The target is an Hpt domain-containing protein from Arthrobacter.

Target sequence: MIDYAIESLPLYSPGTLKDLERELENPEACNAFVQISIGMWDQRFYRLSRAAEDRDERLLMDVILSIESSSRMLGLLQLAALAGVLKTRLKHQDLDGVVGLLPSLEQCGTRSMRELQAAYPA

Starting binder: GSKYNFKEILEDHKIIALALAEKVTPEQVEKFKKAFIKSYEEVLDDEDLQKIADVFDEIIEELKK

Computed backbone of the complex, before any changes:
């Protein structure tokens, strides 16, 4: 069950990556970071699903933290917020609550990467 | 002691840092490092944050060769 506040956030907000482009003074590097991040999504979610199936709480937290961090860097506000909910549930040892949110996380991540790819064509 | 395995976090950050190394200077990789460290600072203690920093530092040192 996704919090209404999360669903009201944009899937993609361009401000963070625009700031990064300005800081780097290298749009090709920023585009490379974006394309690599898009390409990593399926593997990240697969690893998360496997860790959940194995009930491997340490690996779950590892993958959740990686998703949250990269989402914040990319301006993927919904994905970052949803990863934060999973992180909090896992910290409170609510593994069933984490597993229950995996379909929502998959959908959010897939939609987020589509938005990001539209903003940064390959 | 760390509560986390770190294997997936470190590998993901290494992949990102290596891909960026072909496009950026060591100073720019330092900026990426600081941003990634900031995203974990409320969750991880200083010892664990240093492990993430070390991945980026290894790449920065390779770029300087």
């Amino acid at each position: 069950m996704i919090d209404y506040a999360i669903e009201s956030l944009p899937l993609y907000s361009p401000g963070t990556l625009k700031d990064l482009e300005r800081e780097l003074e290298n749009p090709e590097a920023c585009n490379a970071f974006v394309q690599i991040s898009i390409g990593m999504w399926d593997q990240r979610f697969y690893r998360l699903s496997r860790a959940a199936e194995d009930r491997d709480e340490r690996l779950l937290m590892d993958v959740i933290l990686s998703i949250e961090s990269s989402s914040r860097m990319l301006g993927l506000l919904q994905l970052a917020a949803l990863a934060g909910v999973l992180k909090t549930r896992l910290k409170h040892q609510d593994l069933d609550g984490v597993v229950g949110l995996l379909p929502s996380l998959e959908q959010c991540g897939t939609r987020s990467m589509r938005e990001l790819q539209a903003a940064y064509p390959a | 002691g760390s509560k986390y395995n770190f294997k997936e976090i470190l590998e993901d950050h290494k992949i990102i840092a290596l891909a960026l190394a072909e496009k950026v200077t060591p100073e720019q990789v330092e900026k990426f490092k600081k941003a990634f460290i900031k995203s974990y600072e409320e969750v991880l203690d200083d010892e664990d944050l240093q492990k993430i920093a070390d991945v980026f530092d290894e790449i920065i040192e390779e770029l300087k060769k």

All structures and effects on binding described here are computed predictions, not measurements.

The first mutant carries F6L, in the loop before the binder's first helix, where Phe6 only grazes target Asp62. With F6L present, the binder's hold is predicted to tighten greatly. Leu6 makes a backbone hydrogen bond to Asp62, while binder Lys3 loses one to target Arg58. Leucine may let the loop settle more favorably, and this mutant becomes the running best.

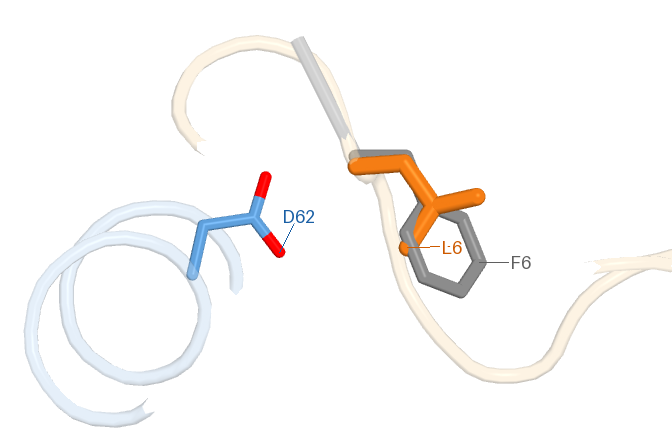
F6L beside target Asp62, with the old side chain gray, the new one orange and the target blue. In every panel, a dashed line is a polar contact in that particular model; the text counts only contacts that most of the models share.

K7R alters the first helix, where binder Lys7 hydrogen-bonds through its backbone to target Asp62. With K7R, the modelled binder holds about as firmly. Arginine keeps both the charge and the backbone bond, which may be why little changes. Lys7 stays.

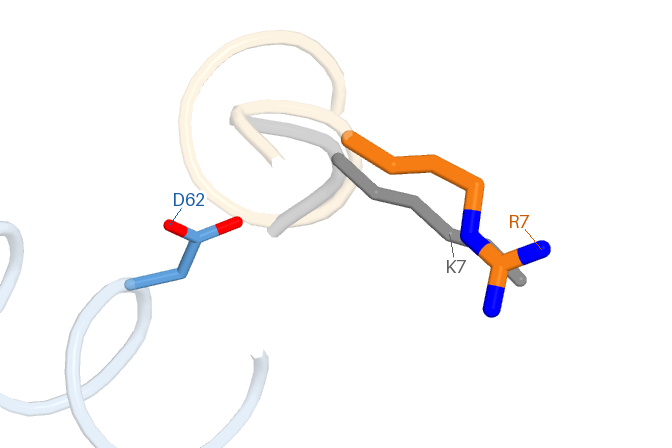
K7R beside target Asp62.

In the binder's second helix, F36M replaces a ring lying against target Phe33 and Met73. Predicted binding is about the same. Methionine reaches both partners, suggesting that a flexible nonpolar chain can stand in for the ring. The mutation is not kept.

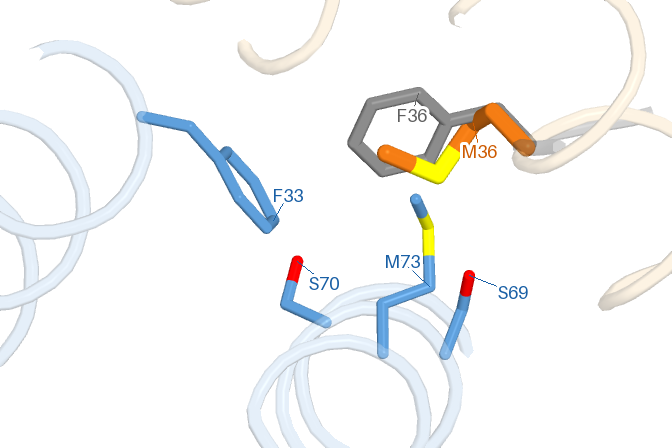
F36M with target Phe33, Ser69, Ser70 and Met73.

One turn earlier, F32L changes a binder residue nestled against target Leu20, Leu24 and Phe33. The hold is expected to loosen. Of those partners, leucine retains only Leu24, so it probably underfills this hydrophobic patch. The running best keeps Phe32.

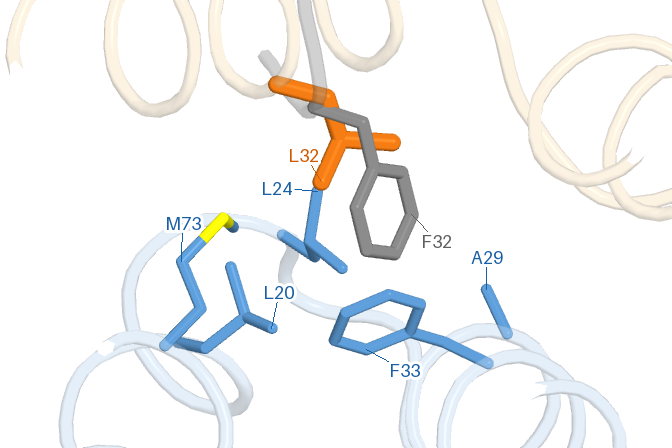
F32L with target Leu20, Leu24 and Phe33.

F32W puts a larger ring in place of the same phenylalanine, facing the same patch. With F32W, the binder is predicted to hold far less firmly. Tryptophan keeps the old partners and adds target Cys30, but binder Ala35 parts from target Met73 and binder Val24 from target Ala29. Its bulk may disturb the surrounding fit, and Phe32 stays.

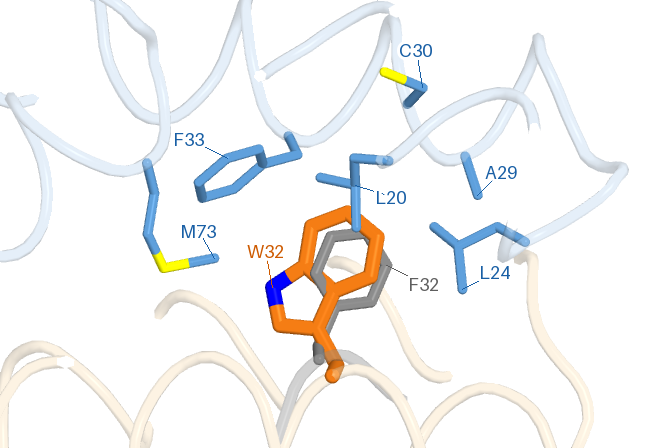
F32W with target Leu20, Leu24, Cys30 and Phe33.

Y40F removes the hydroxyl from binder Tyr40, a second-helix residue resting on target Leu65 and Ser69. The mutation makes computed binding far worse. Phenylalanine touches the same residues, so the contacts do not explain the loss, though the hydroxyl appears to matter. Tyr40 is retained.

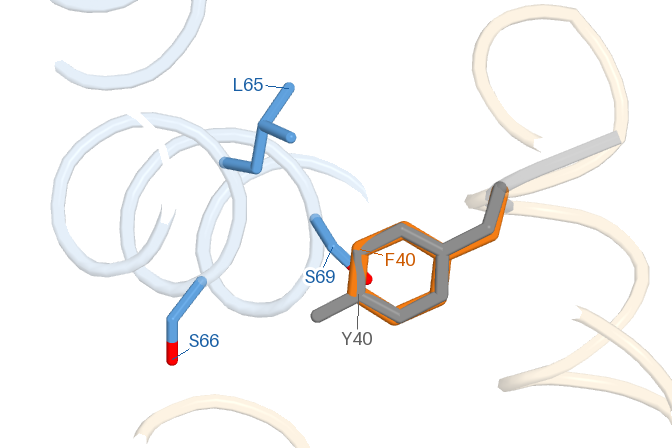
Y40F with target Leu65, Ser66 and Ser69.

In the first helix, I9Y replaces a binder isoleucine that meets target Asp62 and Leu65. With I9Y in place, the predicted hold loosens. Tyrosine hydrogen-bonds to target Ser69 and, through its backbone, to Asp62, but binder Leu6 loses its bond to Asp62 and binder Ser39 its packing against Ser69. The ring seems to gain contacts at its neighbors' expense, so Ile9 stays.

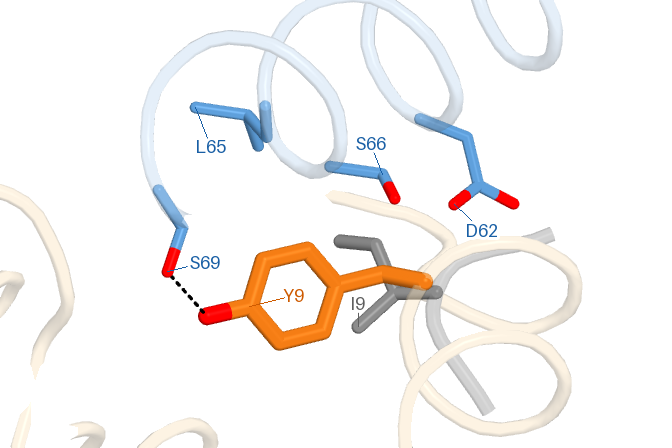
I9Y with target Asp62, Leu65, Ser66 and Ser69.

L6K returns to the binder loop, where the Leu6 backbone bonds to target Asp62. With L6K, the modelled binder holds far less firmly. The bond survives, leaving no contact change to explain the drop. This position may prefer a medium-sized aliphatic side chain to either a charge or a ring. Leu6 remains.

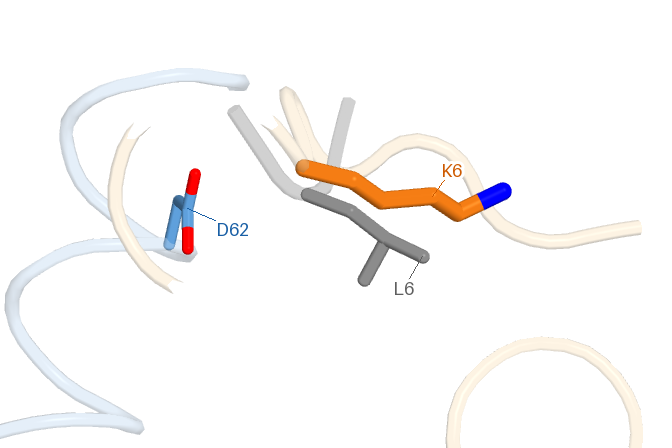
L6K beside target Asp62.

V43D lies in the loop after the second helix, where binder Val43 leans on target Leu65. The mutation improves predicted binding. Aspartate still touches Leu65 and forms salt bridges with target Lys87 and Lys91, which probably outweigh repulsion from nearby target Glu68. V43D joins F6L in the running best.

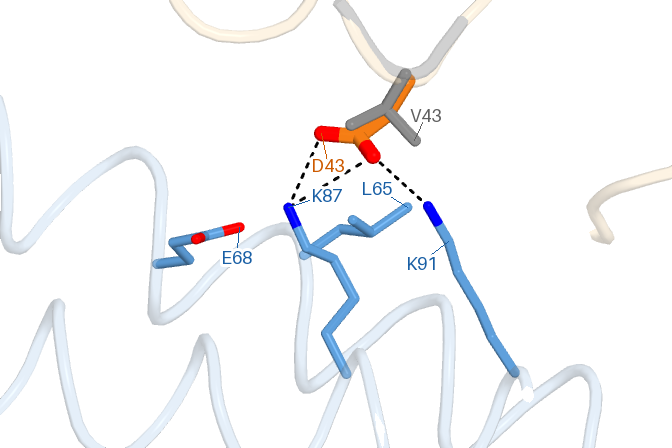
V43D with target Leu65, Glu68, Lys87 and Lys91.

I16F enlarges a residue of the binder's first helix that contacts target Phe33 and Met40. The hold is expected to stay about level. Phenylalanine keeps both and adds target Ile36, while binder Ile15 loses Ile36 and binder Asp12 loses Met40. Gains and losses may cancel, and the running best is unchanged.

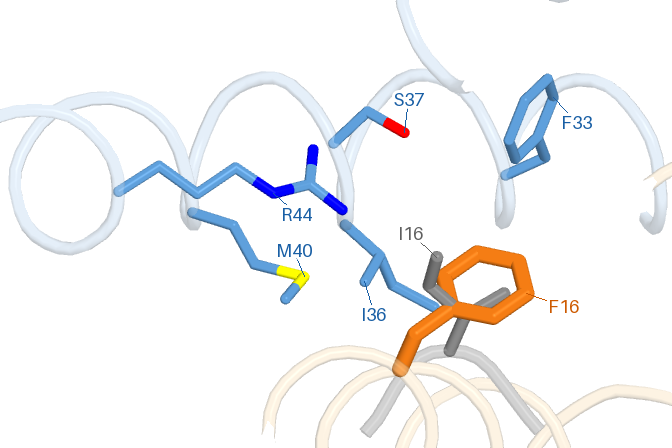
I16F with target Phe33, Ile36 and Met40.

E8A trims binder Glu8, which forms a salt bridge from the first helix to target Arg47 and touches target Leu59, Asp62 and Val63. With E8A, the binder is predicted to hold more firmly. Alanine gives up the bridge and Leu59. Binder Glu11 now pairs with Arg47 as binder Asp12 releases it, and binder Ile9 gains a backbone bond to Asp62. A small side chain may seat the helix better. E8A enters the running best.

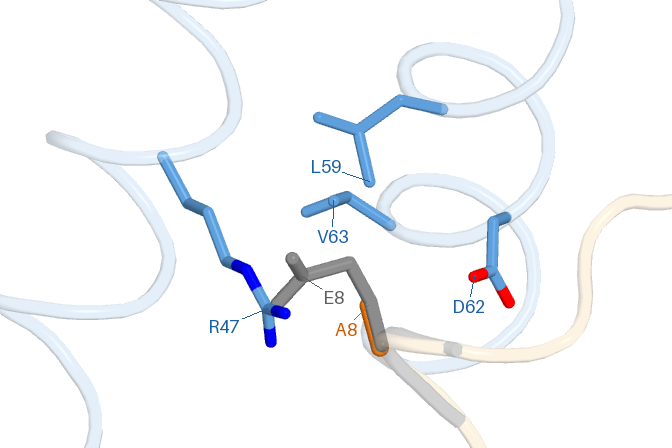
E8A with target Arg47, Leu59, Asp62 and Val63.

F36M is tried on this new background, with binder Phe36 still against target Phe33 and Met73. It makes no clear difference to computed binding. Methionine keeps both contacts and binder Phe32 gains Met73, while binder Ala8 and Ile9 lose backbone bonds to target Asp62. The trade appears even, and Phe36 stays.

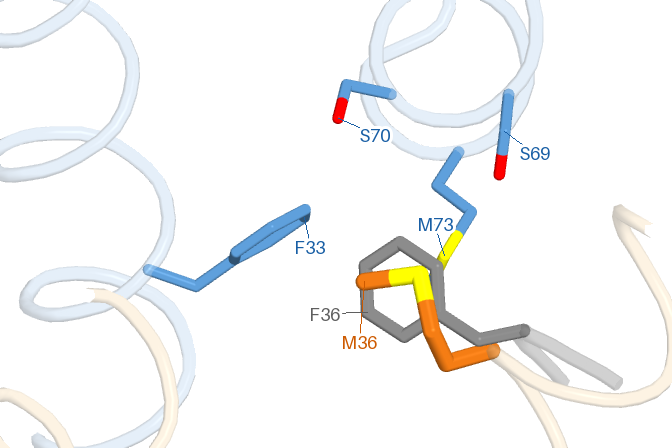
F36M near target Phe33 and Met73.

I16K puts a charge where binder Ile16 meets target Phe33 and Met40. With I16K present, the predicted hold loosens sharply. Lysine keeps those contacts and adds a hydrogen bond to target Ser70, but that probably cannot repay the cost of burying a charge among nonpolar groups. The mutant is set aside.

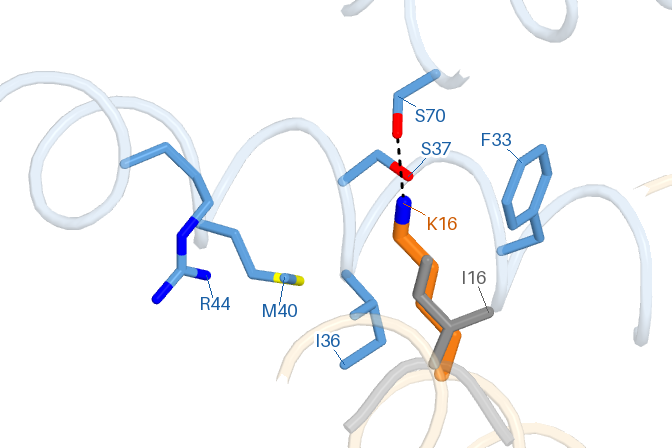
I16K with target Phe33, Met40 and Ser70.

K7E reverses the charge of binder Lys7, which now sits near the positive target Arg47 and still bonds to target Asp62. With K7E, the modelled binder holds about as firmly. The like-charge pairing disappears and the backbone bond persists, though binder Ala8 loses touch with Arg47. Lysine, arginine and glutamate fare alike, suggesting that the backbone does the work here. Lys7 is kept.

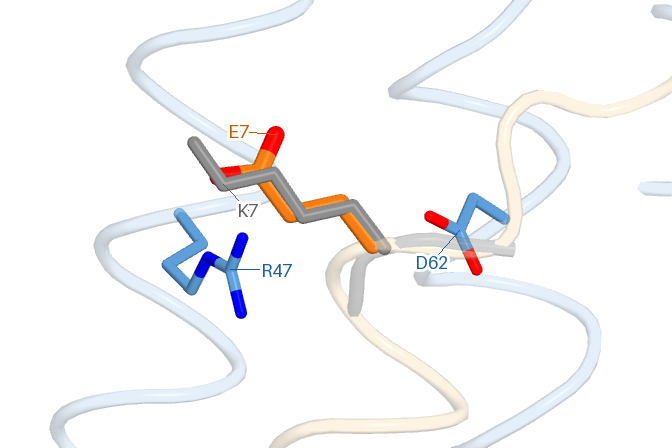
K7E with target Arg47 and Asp62.

D43S removes the binder loop carboxylate that bridges target Lys87 and Lys91. The mutation makes predicted binding worse. Serine hydrogen-bonds to Lys87 but loses the salt bridges and the contact with target Leu65, supporting the idea that negative charge is valuable here. Asp43 stays.

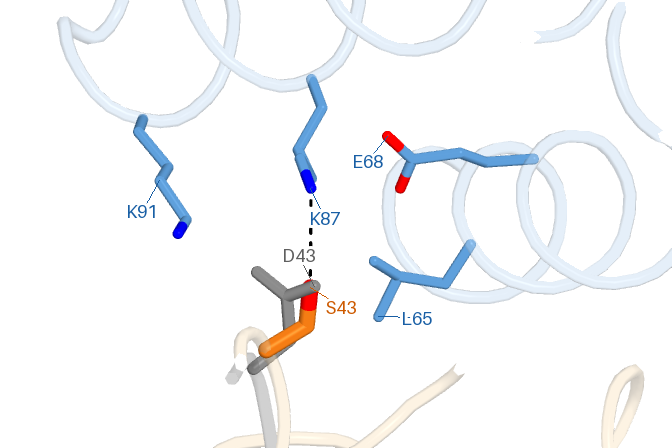
D43S with target Leu65, Glu68, Lys87 and Lys91.

V24A shortens a residue in the loop between the binder's first and second helices, where valine rests on target Ala29. The hold is predicted to tighten. Alanine only brushes target Asn26 and Ala29, so no added packing explains the gain; it may relieve crowding. V24A is carried into the running best.

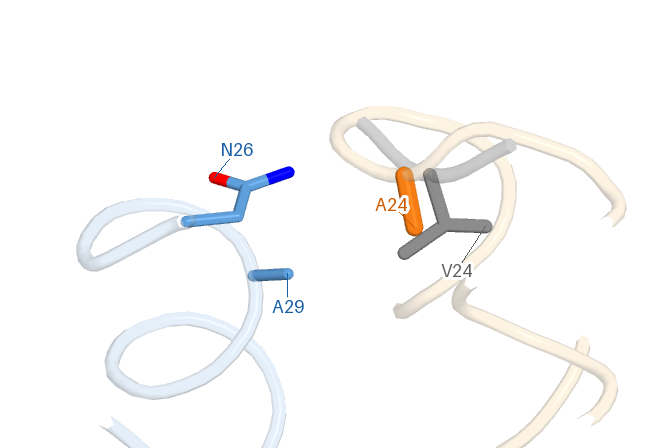
V24A with target Asn26 and Ala29.

L20V shortens binder Leu20, which touches target Phe33 from the first helix. With L20V, the binder is expected to hold about as firmly. Valine still reaches Phe33, which may be enough, although binder Gln28 and Tyr40 each shed some packing. The running best stands.

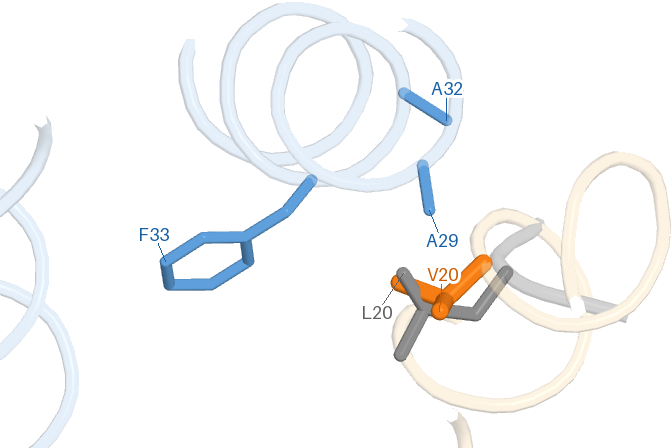
L20V with target Ala29, Ala32 and Phe33.

F36M is now tested alongside V24A, again replacing the binder ring that meets target Phe33 and Met73. Predicted binding is essentially unchanged. Methionine preserves both contacts while nearby packing shifts, consistent with a site that accepts either nonpolar side chain. The mutation is not adopted.

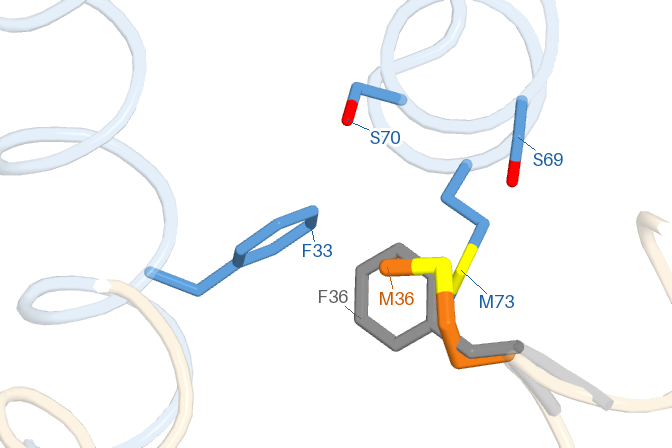
F36M among target Phe33, Ser69, Ser70 and Met73.

The best design overall combines F6L, E8A, V24A and V43D. It is predicted to bind far better than the start, and its interface is modelled with confidence.

Final binder: GSKYNLKAILEDHKIIALALAEKATPEQVEKFKKAFIKSYEEDLDDEDLQKIADVFDEIIEELKK

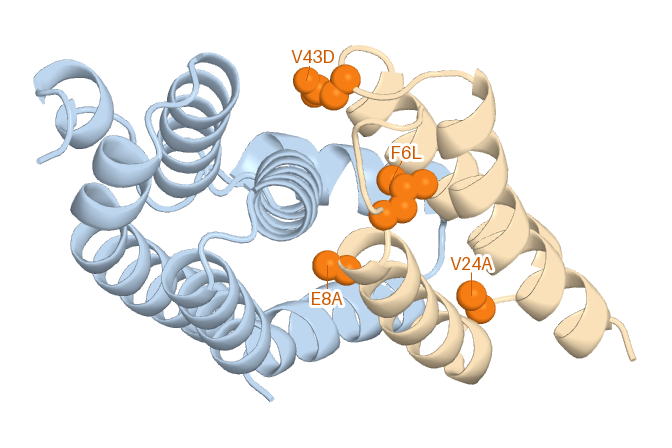
The final complex, with the target pale blue, the binder pale orange and the side chains changed by F6L, E8A, V24A and V43D as orange spheres.

Against this target, the predictions favor a binder that covers the hydrophobic surface around target Leu24, Phe33, Met40 and Met73 with well-fitted nonpolar side chains. Binder position 32 prefers phenylalanine to both leucine and tryptophan. Other binder sites are more tolerant: position 16 takes isoleucine or phenylalanine, 20 leucine or valine, and 36 phenylalanine or methionine.

Along the target helix bearing Asp62, Leu65 and Ser69, they favor binder Leu6, a small Ala8 and Ile9, whose backbones bond to Asp62, together with binder Tyr40, hydroxyl included. Binder position 7 accepts either charge, and position 24 does better with alanine than valine. Negative charge is favored at binder position 43, facing target Lys87 and Lys91. Binder Glu11 and Asp12 also pair with target Arg47 and Arg44 respectively, though neither acid is tested by mutation.

The predictions argue against lysine at binder position 6 or 16, phenylalanine at 6 or 40, tyrosine at 9, and losing the charge at 43. Extra contacts alone are a poor guide, since a larger side chain can add some while disrupting those around it.